Side-chain choices in a minibinder against an actinomycete protein

The site posed a problem of mixed chemistry: a binder had to cover aromatic, aliphatic and proline side chains while accommodating exposed backbone and charged arginines. It belonged to a mycothiol-dependent maleylpyruvate isomerase metal-binding domain-containing protein from Actinomycetes. All structures and binding effects here were predicted, not measured, and may be mistaken.

Target sequence: MSTAIDPRPLYRDALAWVDLLFARVRPEQMTDPTPCPDFDVRALLGHLVATVDRGRVIGDGGDPLSIPEFLTGVPDDAWRAELERAQAHYRKVWSDDDLLDRPVVAPWGTVPGRAAVLSNLNEALVHGWDLSAATGLPAEPDTALVEAAFAVARRTIPAAGRGGRVPFGTVVESAPDASPLERLANWSGRNTAAWRR

Starting minibinder, 79 residues: MKNYFIYYLYLILEVVDVDDDLDEDDLTEDQKVILNFLKNPDSIDELEERSMKPDFATLETYKLVVKASKVYKKIKREQ

Predicted starting complex, target first:
Amino acid sequence: MSTAIDPRPLYRDALAWVDLLFARVRPEQMTDPTPCPDFDVRALLGHLVATVDRGRVIGDGGDPLSIPEFLTGVPDDAWRAELERAQAHYRKVWSDDDLLDRPVVAPWGTVPGRAAVLSNLNEALVHGWDLSAATGLPAEPDTALVEAAFAVARRTIPAAGRGGRVPFGTVVESAPDASPLERLANWSGRNTAAWRR
Amino acid sequence: MKNYFIYYLYLILEVVDVDDDLDEDDLTEDQKVILNFLKNPDSIDELEERSMKPDFATLETYKLVVKASKVYKKIKREQ
């Protein structure tokens, strides 16, 4: 009957990859710019943790906008601990399998919980690329993970209508040698060629 | 007013299951407009012309989109 995937293992694996990036960010990089013009590296770390906390709140039935857009006041050596705190809470809430098909309230609408997890997955991988690009860290998550996420992104974020009815940046044509992660980021409007080192 | 409707609609479509007990004839007029958009995405202006103003936060909008999406998946499976 249904072929809808359980996206929770994909999001878990994406966050495990993000944790490896967190572990390697150097203190002197915290104020460097990122591909997100509103965030330096410190703010991007805080944003990534905030997205996990917002995902947990959505599963709890709370107001995800009660979580700030990015966390502040975290010591620079404590970001991995904050990410693990957020993940542990998220895993506890989202261990309820029924939540995947129950309506939940995300900032952009009421959707099945499964759809909220898919949106979080895309966010984790694209912002993981932003962090990797900003810091020069290797950005090679598992290929199967990225390809599964990109397949979903291609079905859920149409190429046409960007900026208006589809509130993502204009699709950037991928270089012939673009990695799977770069191709996913290009789909979200990231100019990955500008950030190659 | 943010315009997340297309992303919202395709996210719901991505995750809903076919319902073998539903047919196009079971849909209301508003649901048929949603179904027509899914069949022909260039018809987004028809949603706007019918003064359909989806409130993404409401359970009512969720139910409209879910039912139309389930019918669309059944049609696509049978093609």

The binder's first helix supplied most of the starting interface, with help from its later helices. Each design was made from the best so far, called the baseline, and compared with it. Residues belong to the binder unless marked as the target's.

1. Y8E+I12R scored far below the starting design. Y8 and I12 had both rested against target V111, and Y8 had also hydrogen-bonded to the backbone of target T110. The variant could not be placed reliably. Charges beside a nonpolar valine may have been costly, but neither substitution was tested alone.

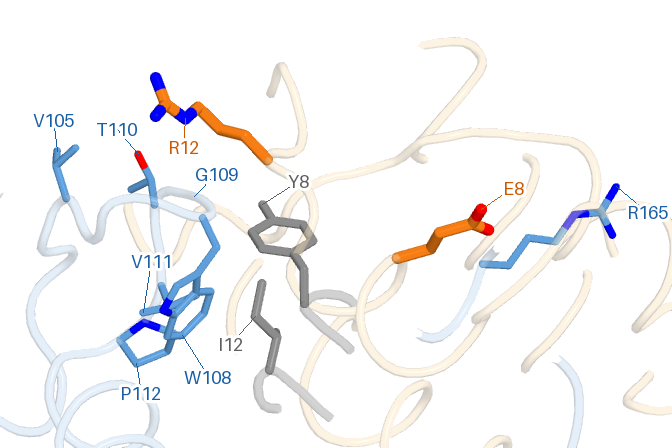
Y8E+I12R overlaid on the earlier pose near target T110 and V111, with old side chains gray, new ones orange and target residues blue. Here and below, any dashes link polar atoms that lie close in one sampled model; the text counts only contacts that most of the models share.

2. Y8Q+Y10R ranked higher and became the baseline. Q8 kept the contact with target G109 and the backbone hydrogen bond to target T110, suggesting that an amide could do this job without a ring. It left target V111, which L11 now reached. R10 lay against target T156, as the tyrosine had, but gave up target P158. Either substitution could have supplied the gain.

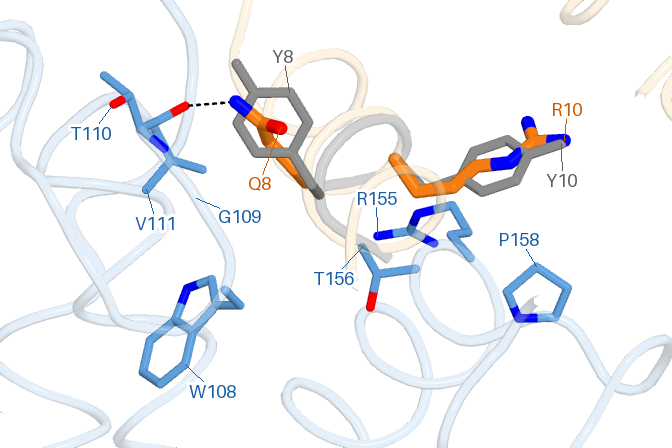
Y8Q+Y10R with target G109, T110, V111, T156 and P158.

3. With I6L+L11Y+D17E, predicted binding was reduced. L6 kept target P158 but lost target V166, while E17 still hydrogen-bonded near the target's N-terminus. The larger Y11 exchanged target V111 for target W108, L118 and S119, and Y7 lost its hydrogen bond to that serine. The new ring may have disturbed its neighbor, so touching more residues was not necessarily a benefit.

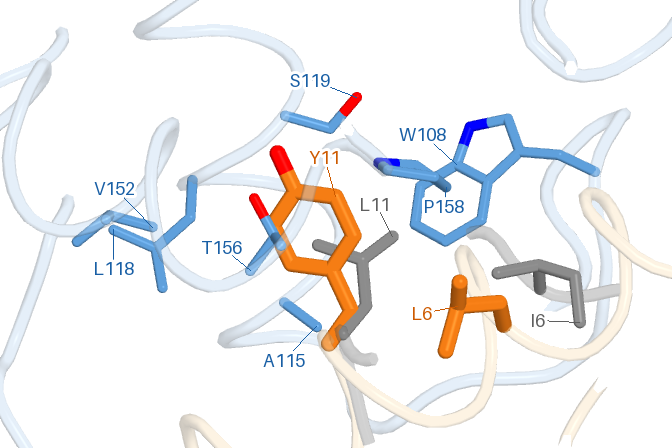
I6L+L11Y among target W108, L118, S119 and P158.

4. K2F+I12L was far inferior by the score. K2 had touched target P167 from a loop, and I12 had met target V111 from the first helix. No dependable pose emerged to show whether the added ring or the shifted branch point was responsible.

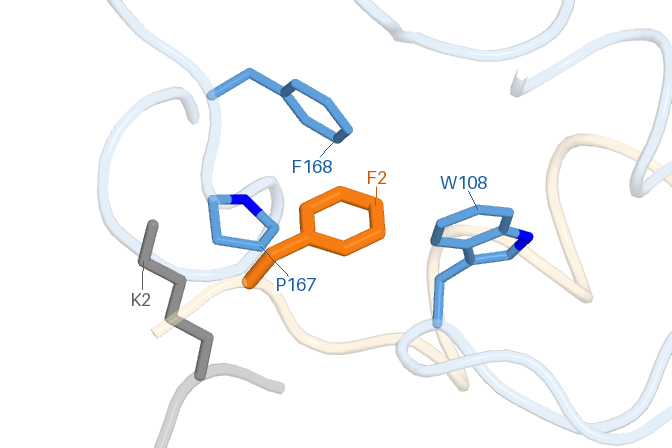
K2F superimposed on the earlier pose beside target W108, P167 and F168.

5. S43K+L59K+V65A scored above the baseline and was carried forward. These positions, in the third, fourth and fifth helices, had no persistent target contact before or after. Elsewhere, Y7 gained target P158 and V166, and Y4 moved from target P167 to target R165. An indirect effect on fold or charge was possible, but the contacts did not explain the gain.

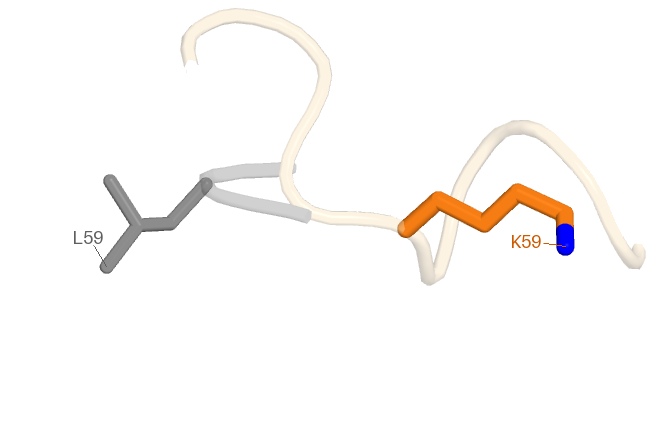
L59K, with the old binder overlaid on the new pose and no target residue close enough to draw.

6. Q8Y+E14F ranked far lower. E14 had formed a salt bridge with target R155; F14 touched that arginine and target L118 but offered no complementary charge. Y8 met target W108 and V111 without the glutamine's backbone hydrogen bond, and the binder shifted. Nonpolar contact apparently did not repay the loss of these polar interactions.

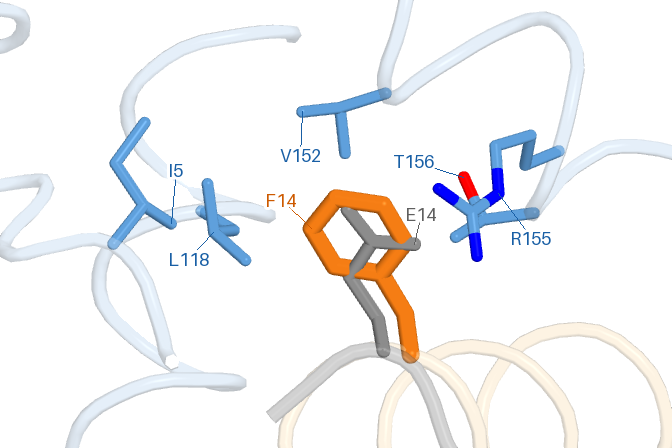
E14F beside target L118, V152, R155 and T156.

7. Predicted binding was greatly reduced by K2Y+I6H+D17E. K2 and I6 had only grazed the target, whereas D17 had hydrogen-bonded to target S2 and T3. The binder moved, and none of the replacements held a lasting contact. Glutamate had reached those target residues in design 3, so its extra length alone was an unconvincing explanation.

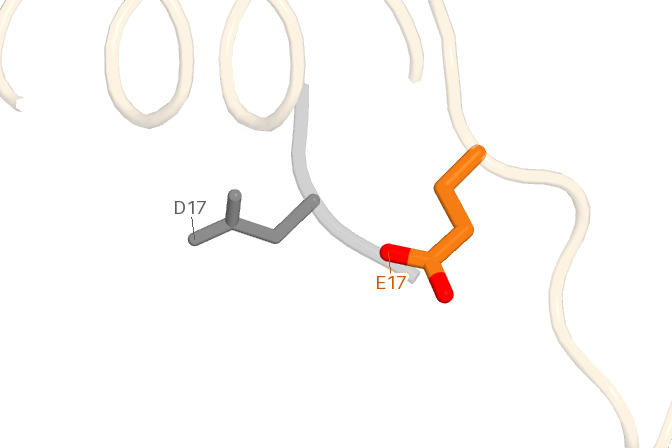
D17E, with the old binder superimposed on the new pose and no target residue within drawing range.

8. Q8M+E14M scored well below the baseline and yielded no trustworthy pose. Methionine could reproduce neither the amide of Q8, which had bonded to the backbone of target T110, nor the charge of E14, which had paired with target R155. As in design 6, losing both polar groups was a plausible cause.

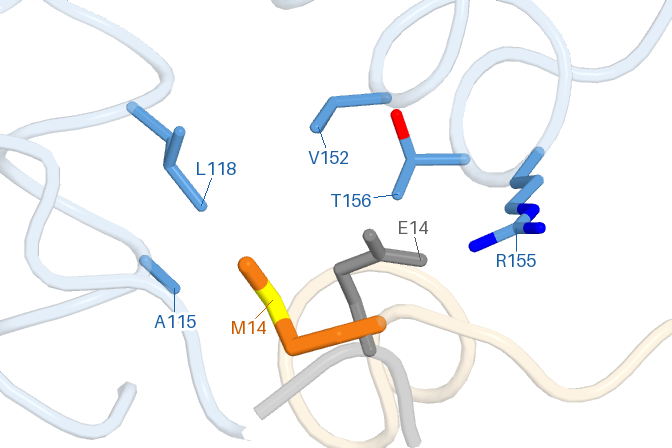
E14M near target V152, R155 and T156.

9. Q8Y+R10Y+A65V, which restored three starting residues, ranked much lower. Y8 kept the backbone hydrogen bond and spread onto target W108 and V111, Y10 added target P158, and V65 stayed off the interface. However, the pose changed, and Y7 lost target W108 and P158. The restored rings may have competed with Y7 for the same surface.

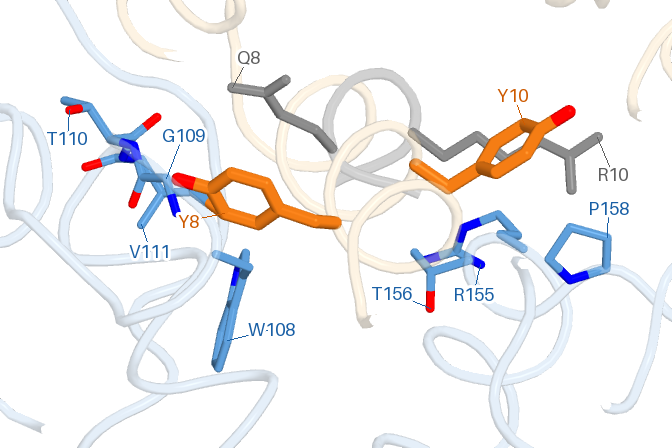
Q8Y+R10Y with target W108, T110, V111, T156 and P158.

10. N3L+L11M+D17H proved markedly inferior by the score. Position 3 still only brushed target V166. M11, like Y11 earlier, left target V111 and reached target L118 and S119, while H17 lost the aspartate's hydrogen bonds to target S2 and T3. The binder shifted, and Y7 lost target P158 and V166. Either altered packing or lost hydrogen bonds could have contributed.

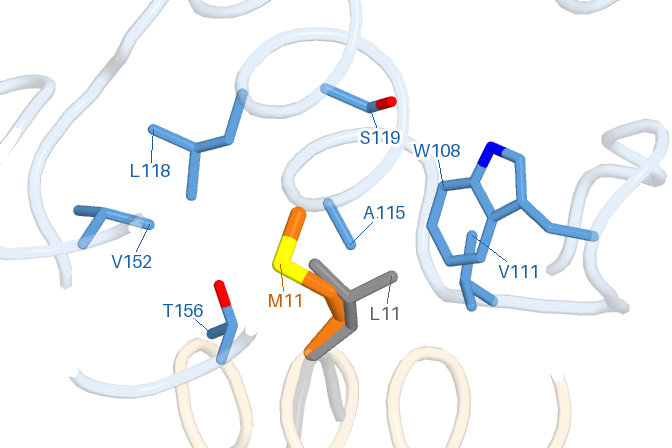
L11M among target W108, V111, A115, L118 and S119.

11. Y4Q+Q8S+D17L sharply reduced predicted binding. Y4 had leaned on target R165, Q8 had bonded to target T110, and D17 to target S2 and T3. Serine may have been too short, and leucine's side chain could not hydrogen-bond, but without a reliable pose these remained conjectures.

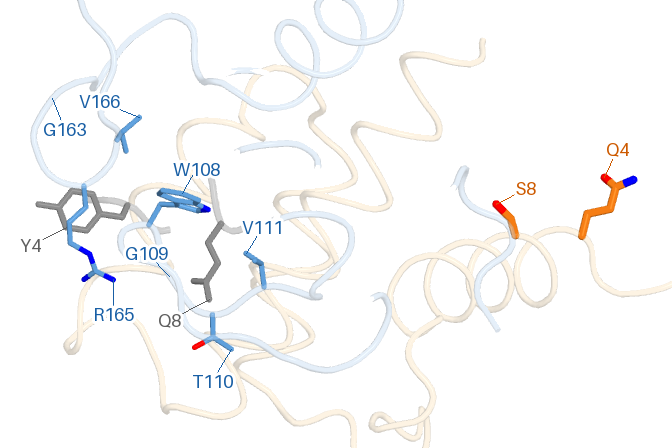
Y4Q+Q8S overlaid on the earlier pose near target G109, T110 and R165.

12. Y7L+I12L+D17L scored far below the baseline, and its placement was uncertain. Y7 had nestled among target W108, T156, I157, P158, V166 and F168, a space that leucine would probably fill less well. The other two substitutions had also appeared in poorly ranked designs, so the missing ring could not take all the blame.

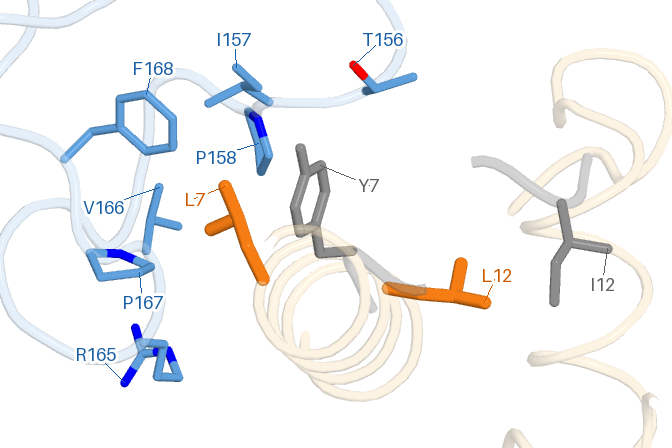
Y7L+I12L with target T156, I157, P158, V166 and F168.

13. V33L improved predicted binding and entered the baseline. Neither valine nor leucine at this second-helix position contacted the target consistently. K2 and Y4 regained target P167, I6 replaced Y4 against target R165, and Y7 released target P158 and V166. The gain belonged to this one substitution, perhaps through adjusted packing within the binder, although the contacts left the mechanism open.

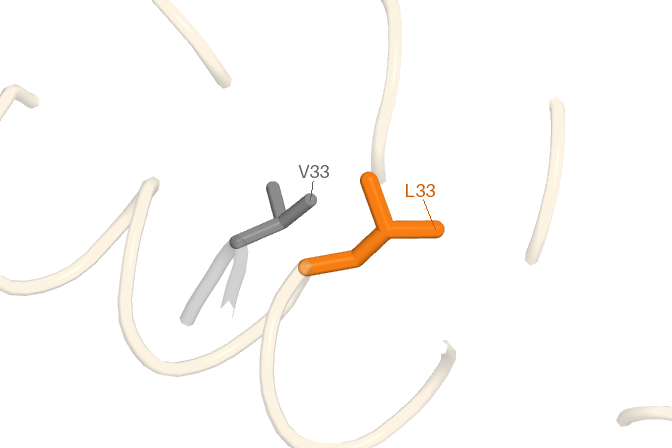
V33L, with no target residue near enough to show.

14. D17A+E48D ranked far lower and gave no credible pose. D17 had only skimmed the target's N-terminus in this baseline, whereas E48, in the third helix, had lain against target R165 and formed a salt bridge with it. Aspartate kept the charge but may have lacked the reach, though D17A could also have mattered.

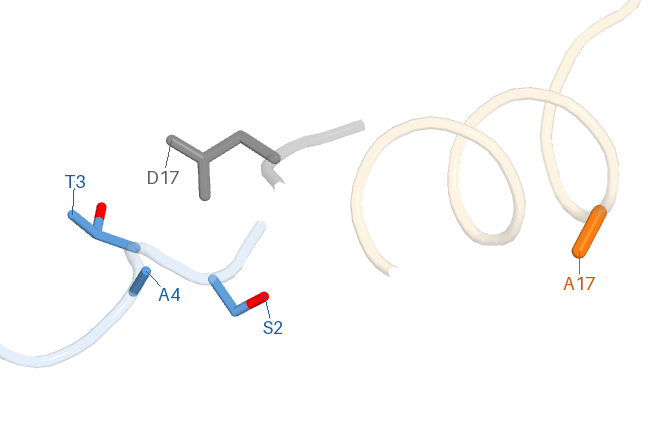
D17A superimposed on the earlier pose beside target S2, T3 and A4.

15. Q8Y+R10Y+T58S was greatly inferior by the score. Y10 touched the same target residues as R10, T156 and P158, and position 58 remained without a stable contact. Y8 traded target G109 and the hydrogen bond to target T110 for target W108, which Y7 lost. L11 also lost target V111. The echo of designs 6 and 9 suggested that a ring at position 8 interfered with Y7.

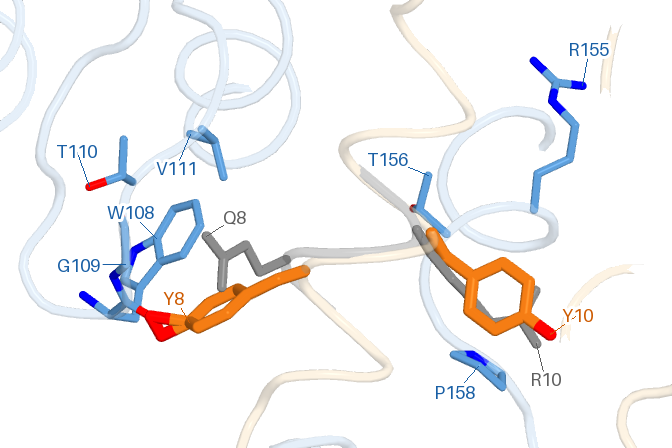
Q8Y+R10Y beside target W108, G109, T110, T156 and P158.

The best overall was design 13, which carried Y8Q+Y10R+V33L+S43K+L59K+V65A. It ranked far higher than the start, and its interface was predicted with confidence.

Final sequence: MKNYFIYQLRLILEVVDVDDDLDEDDLTEDQKLILNFLKNPDKIDELEERSMKPDFATKETYKLAVKASKVYKKIKREQ

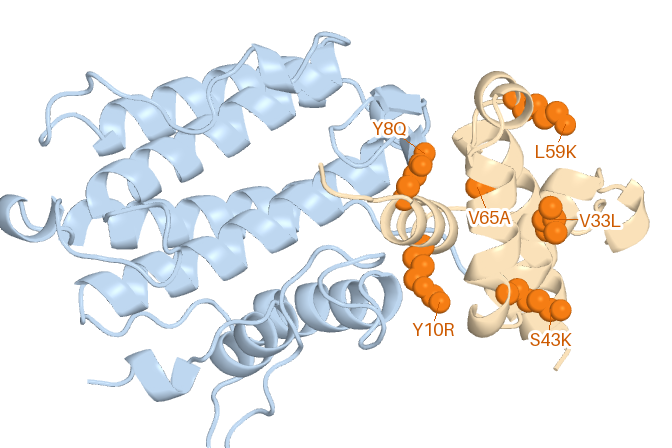
The final complex, with the target pale blue, the binder pale orange and side chains differing from the start as orange spheres.

The predictions favored a first helix with a nonpolar center and well-placed polar groups. Aromatic Y7 sat among target W108, I157 and F168 and hydrogen-bonded to target S119, while aliphatic L11 and I12 covered target V111 and I6 met target P158. Beside them, the amide of Q8 bonded to the backbone of target T110, R10 lay along target T156, and acidic E14 paired with target R155. Acidic D45 and E48 engaged target R165, and K2 and Y4 met target P167. V15, I44 and Y62 added packing, although they, like D45, were never varied.

The predictions disfavored designs that restored tyrosine at position 8, shrank Y7 or E48, replaced L11, I12 or D17, or made E14 nonpolar. Those substitutions all came in combinations, so each warning was tentative. Positions without direct target contact also deserved attention, since leucine at 33 improved predicted binding on its own.